The target is a sterol-binding domain protein: MSNNTLEKLKARFNPEAAKGMNEVFQFHFSDAGSYYLNIQDGTLDVQEGEHDDPSVSLSLTTDTLKGIMSGDINGMTAFMTGKLKATGNVMLATKLTSLFPSE

Our starting antibody Fv, numbered sequentially along each chain, is: VH: QVQLQQSGPRLVRPSQTLSLTCAISGDSITAAGISWSWIRQSPSRGLEWLGRTFYVERWYNDYAVSVKSRITVNPDTSRNQFTLQLNSVTPEDTALYYCARVDHLKNYIDIWGQGTLVTVSS VL: QSALTQPASVSGSPGQSITISCTGTSSDSRIILSVSWYQQHPDKAPKVLLYEVTKRASGVSSRFSGSKSGNTASLTISGLQAEDQADYHCSSLYRGPDIVFGGGTKLTVL

All the structures and binding effects here are computed predictions, not measurements.

We begin with heavy-chain G33F and light-chain I31G and S34Y, which together help predicted binding. Heavy-chain Gly33 only grazes the target, whereas phenylalanine nestles against its hydrophobic Met76, Phe79 and Met91. Light-chain Tyr34 reaches a strand that serine misses, lying along target Lys85, Ala86 and Thr87 and hydrogen-bonding to the backbone. Light-chain position 31 stays out of contact, so the two rings probably explain the gain. All three edits carry forward.

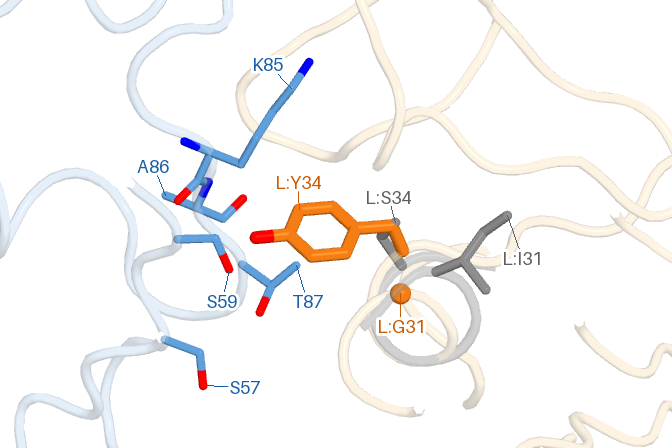
Light-chain S34Y and I31G, with the old binder overlaid on the new pose, show old side chains in gray, new in orange, and target Ser57, Ser59, Lys85, Ala86 and Thr87 in blue. These views use one predicted model apiece and draw its polar contacts as dashes; the text follows the consensus of the predictions, so the two can differ.

The thing to know about heavy-chain F54Y and E57Q with light-chain R30Y and Y94H is that they greatly weaken the predicted interaction. Beforehand, heavy-chain Phe54 rests on target Met80 and Thr81, heavy-chain Glu57 hydrogen-bonds to target Thr77, and light-chain Arg30 meets target His28. The variant cannot be placed reliably, so its contacts offer no explanation.

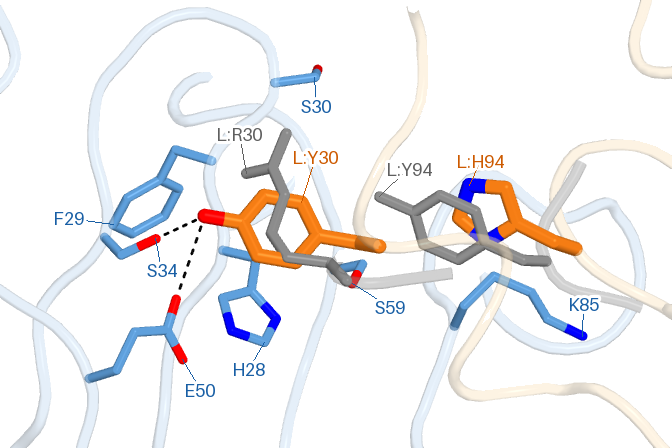
Light-chain R30Y and Y94H appear with target His28, Ser34, Glu50, Ser59 and Lys85.

For heavy-chain H104P and L105S with light-chain R30G, the prediction is much weaker binding than the best design so far. The original heavy-chain pair covers target Phe79, Met80 and Val90. Proline may distort the loop and serine offers less hydrophobic surface, but the new pose is too uncertain to tell.

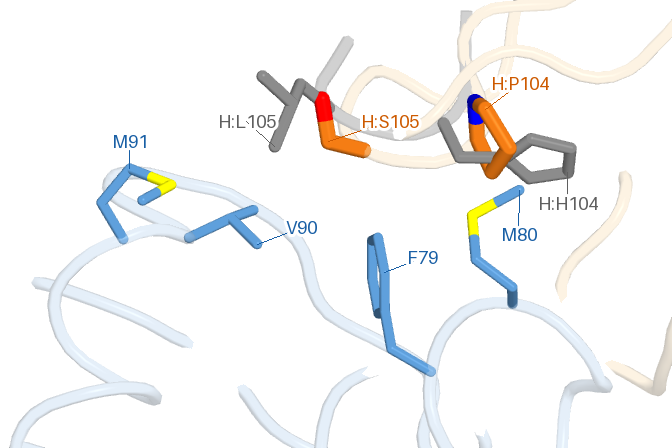
Heavy-chain H104P and L105S are overlaid on the earlier pose beside target Phe79, Met80, Val90 and Met91.

Next we evaluate light-chain L33E and Y94W, which help modelled binding. Tyrosine only brushes target Ser59 and Lys85, while the broader tryptophan settles against both. That likely outweighs light-chain Tyr34 losing its backbone bond to target Lys85. The glutamate, like the leucine before it, remains peripheral. We keep both edits.

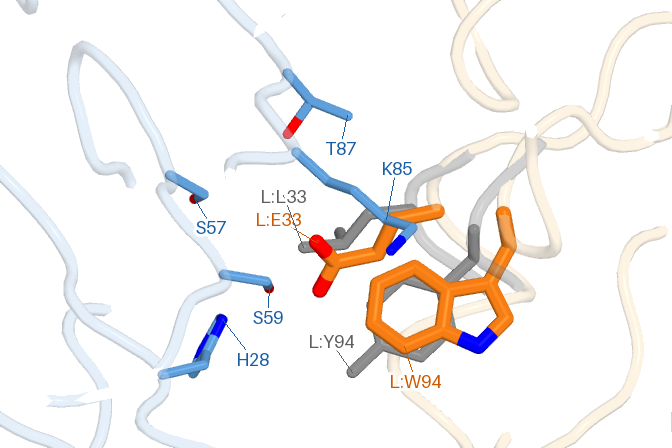
Light-chain Y94W and L33E appear with target His28, Ser57, Ser59, Lys85 and Thr87.

What matters about heavy-chain S35A and H104M with light-chain E33L is that they sharply weaken the computed interaction. Heavy-chain His104 contacts target Phe79 and Met80, but methionine keeps only Met80. The other edited positions hardly meet the target, yet light-chain Glu52 loses its hold on target Thr87 and Gly88, suggesting a wider shift.

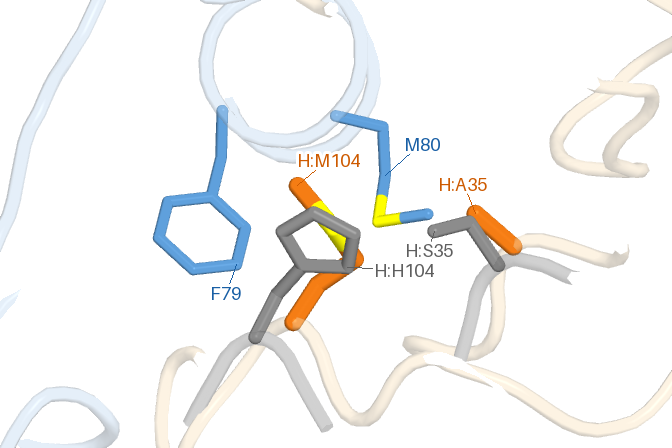
Heavy-chain H104M and S35A are shown beside target Phe79 and Met80.

With heavy-chain S35V and E57Y and light-chain Y34H, predicted binding falls far below the best design so far. Heavy-chain position 57 trades its hydrogen bond to target Thr77 for contact with target Asn74. Light-chain His34 retains only target Thr87, losing the bond to target Ala86. A smaller ring seems unable to span this strand.

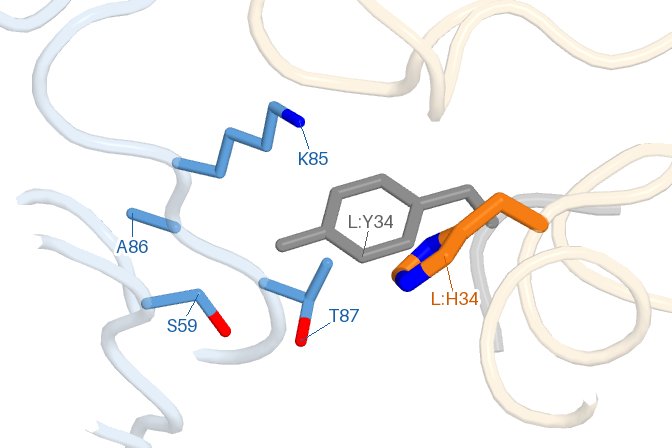
Light-chain Y34H appears with target Ser59, Lys85, Ala86 and Thr87.

We then evaluate heavy-chain Y108M with light-chain R30E, Y34S and W94Y, which badly hurt predicted binding. Light-chain Arg30 leans on target His28, hydrogen-bonds to target Ser34 and forms a salt bridge with target Glu50. Glutamate gives up this grip, plausibly through charge repulsion. Light-chain Ser34 also loses the strand, though light-chain Tyr94 hydrogen-bonds to target Ser59. Heavy-chain position 108 makes no lasting contact either way.

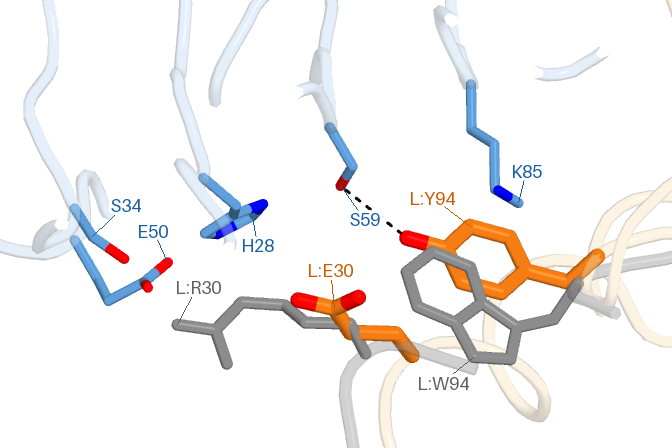
Light-chain W94Y and R30E are drawn with target His28, Ser34, Glu50, Ser59 and Lys85.

The point about heavy-chain E57S and L105A with light-chain Y34G is that they greatly weaken the modelled interaction. Each shortens a side chain. Serine loses the bond to target Thr77, alanine gives up leucine's close fit against target Val90 and Met91, and glycine leaves the strand. Lost reach is the likely common cause.

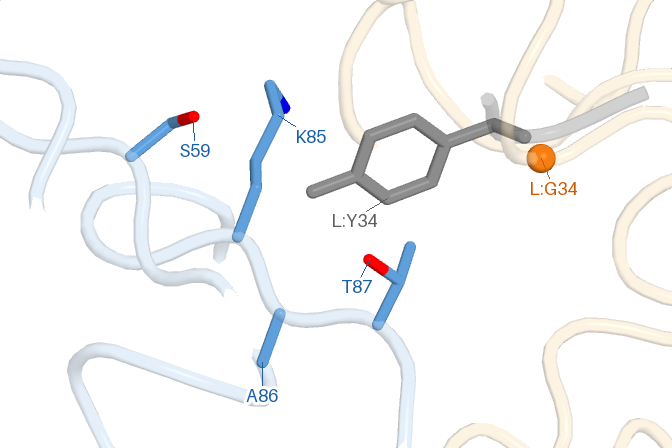
Light-chain Y34G is shown with target Ser59, Lys85, Ala86 and Thr87.

For heavy-chain V56L with light-chain Y34I and E52T, the computed verdict is much weaker binding. Leucine meets the same target residues as valine: Met76, Thr77 and Met80. Suspicion therefore falls on the light chain, where Ile34 keeps only target Thr87, and Thr52 loses glutamate's contact with that residue and its bond to the target's Gly88 backbone.

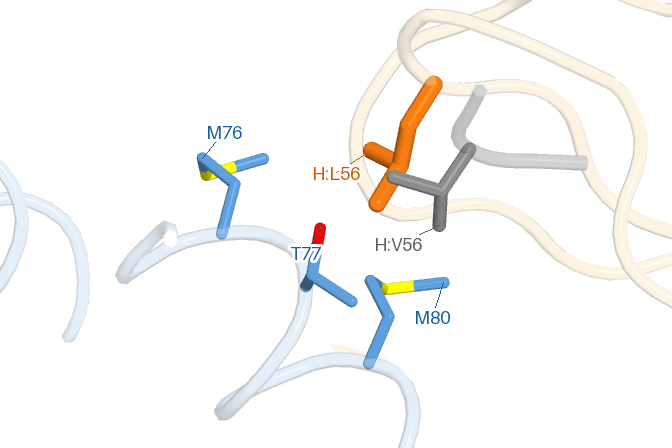
Heavy-chain V56L sits beside target Met76, Thr77 and Met80.

Now we evaluate heavy-chain F33I, I34T and Y60F with light-chain K55A, which severely hurt expected binding. Heavy-chain Ile33 keeps target Met76 but loses Phe79 and Met91, suggesting that this patch needs a ring's breadth as well as hydrophobicity. Heavy-chain Phe60 retains target Thr81 and adds Thr77, while the other two positions have little contact to lose.

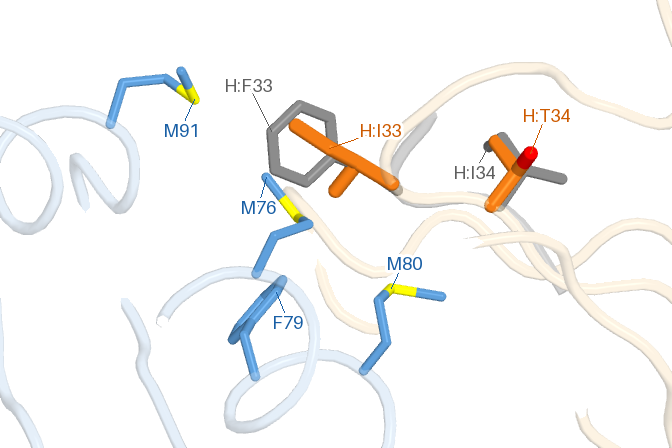
Heavy-chain F33I and I34T appear with target Met76, Phe79, Met80 and Met91.

The thing to know about heavy-chain H104M with light-chain W94D is that the pair greatly weakens the predicted interaction. Methionine again loses target Phe79. Aspartate might seem a partner for target Lys85, but it forms no lasting contact and forfeits tryptophan's fit against that lysine and target Ser59. Either edit could be responsible.

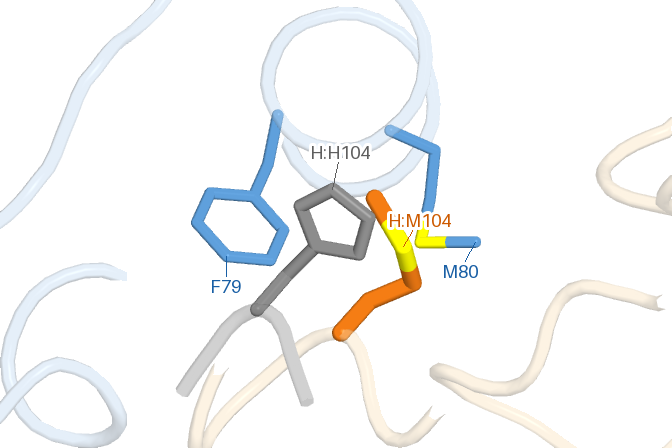
Heavy-chain H104M is drawn beside target Phe79 and Met80.

For heavy-chain H104K and Y108M with light-chain S29V and G31I, predicted binding improves on the best design so far. Heavy-chain Lys104 preserves histidine's contacts with target Phe79 and Met80 and adds a hydrogen bond to that phenylalanine's backbone. Its hydrocarbon stem can lie against these residues while its amine reaches a carbonyl. Heavy-chain Leu105 also gains target Phe79. The other edited positions stay off the target, making lysine the likeliest contributor, though it is not tested alone. All four edits carry forward.

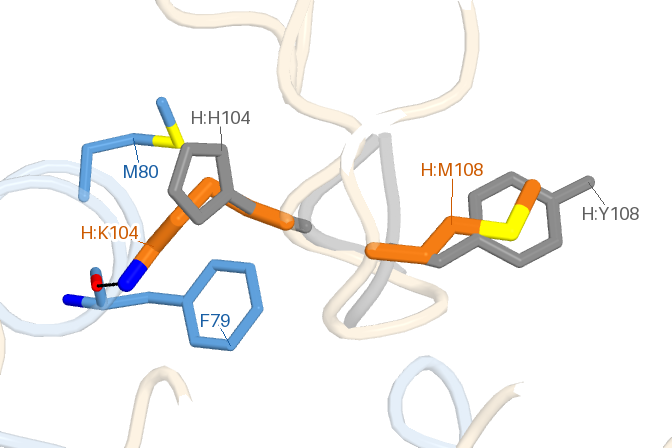
Heavy-chain H104K and Y108M appear with target Phe79 and Met80.

We next evaluate heavy-chain F54I with light-chain R30L, E52Y and K55H, which badly hurt modelled binding. Heavy-chain Ile54 keeps target Met80 but loses Thr81. Light-chain Leu30 still touches target His28 but cannot supply arginine's hydrogen bonds or salt bridge, and light-chain Tyr52 loses the bond to target Gly88. These polar losses probably contribute.

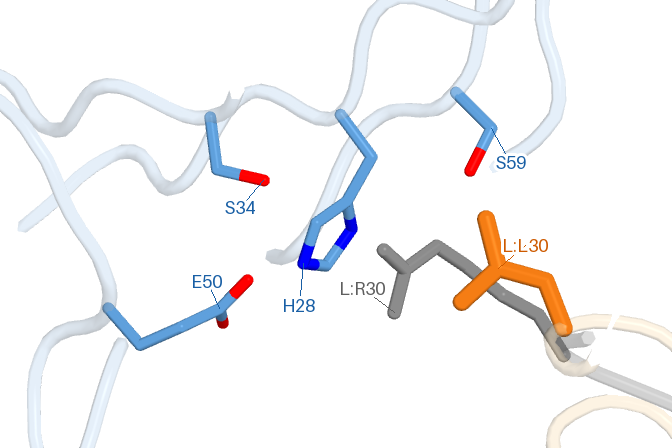
Light-chain R30L is shown with target His28, Ser34, Glu50 and Ser59.

What matters about heavy-chain N107L with light-chain R30L, E33N and Y34M is that they sharply weaken the computed interaction. Heavy-chain Asn107 and light-chain Tyr34 both hydrogen-bond to the target's Ala86 backbone, and neither nonpolar replacement does. Light-chain Leu30 loses steady contact altogether. Hydrophobic bulk seems a poor substitute at these polar sites.

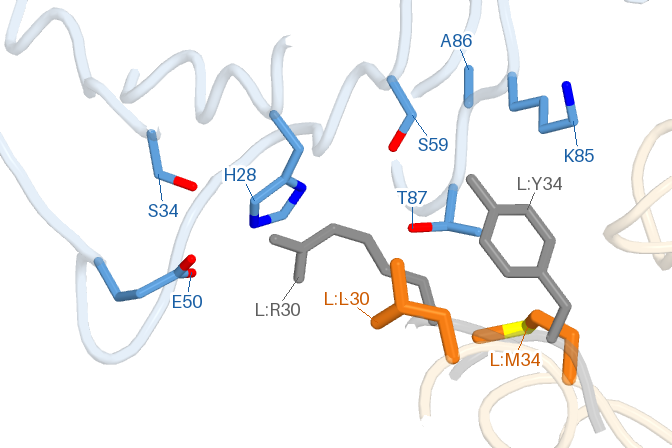
Light-chain Y34M and R30L appear with target His28, Ser34, Glu50, Lys85, Ala86 and Thr87.

With heavy-chain S35Y and L105I and light-chain R30K and Y34V, the prediction is far weaker binding than the best design so far. Heavy-chain Tyr35 gains a bond to the target's Met80 backbone as heavy-chain Arg52 loses one, and heavy-chain Ile105 adds target Met91. But both new light-chain residues merely skim the target. Lysine loses the bridge to target Glu50 despite its charge, so arginine's reach and shape may matter.

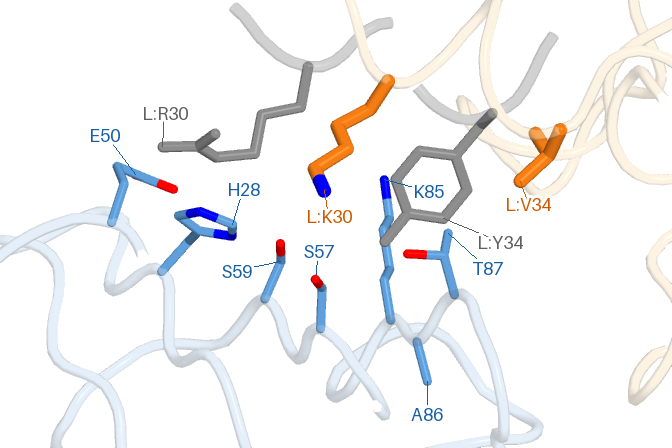
Light-chain R30K and Y34V are drawn with target His28, Glu50, Ser57, Lys85, Ala86 and Thr87.

The best design overall is the variant that introduces heavy-chain Lys104, and its predicted binding is far better than the start's. It carries heavy-chain G33F, H104K and Y108M and light-chain S29V, L33E, S34Y and Y94W, with light-chain Ile31 restored.

Its sequence is: VH: QVQLQQSGPRLVRPSQTLSLTCAISGDSITAAFISWSWIRQSPSRGLEWLGRTFYVERWYNDYAVSVKSRITVNPDTSRNQFTLQLNSVTPEDTALYYCARVDKLKNMIDIWGQGTLVTVSS VL: QSALTQPASVSGSPGQSITISCTGTSSDVRIIEYVSWYQQHPDKAPKVLLYEVTKRASGVSSRFSGSKSGNTASLTISGLQAEDQADYHCSSLWRGPDIVFGGGTKLTVL

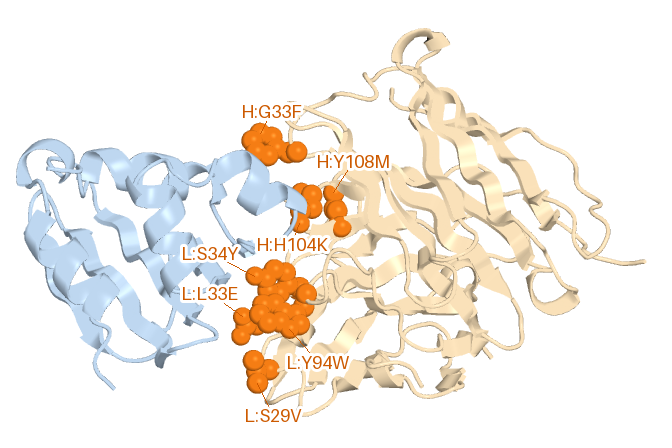
The whole final complex shows the target in pale blue, the binder in pale orange, and side chains that differ from the start as orange spheres.

So what does this target want? On its helical surface, around Met76, Phe79, Met80 and Val90, the predictions favor aromatic heavy-chain Phe33, Phe54 and Tyr60 alongside aliphatic heavy-chain Val56 and Leu105. Long hydrogen-bond donors, heavy-chain Arg52 and Lys104, reach the backbone there.

Along the target's strands, they favor large rings at light-chain Tyr34 and Trp94, with polar heavy-chain Asn107 and light-chain Glu52 bonding to nearby backbone. Light-chain Arg30 ties together target His28, Ser34 and Glu50.

Because the edits come in groups, individual preferences remain inferences. Still, the predictions argue against shrinking those rings, replacing light-chain Tyr34 or Arg30 even with similar residues, placing methionine at heavy-chain position 104, or trading polar anchors for hydrophobic bulk.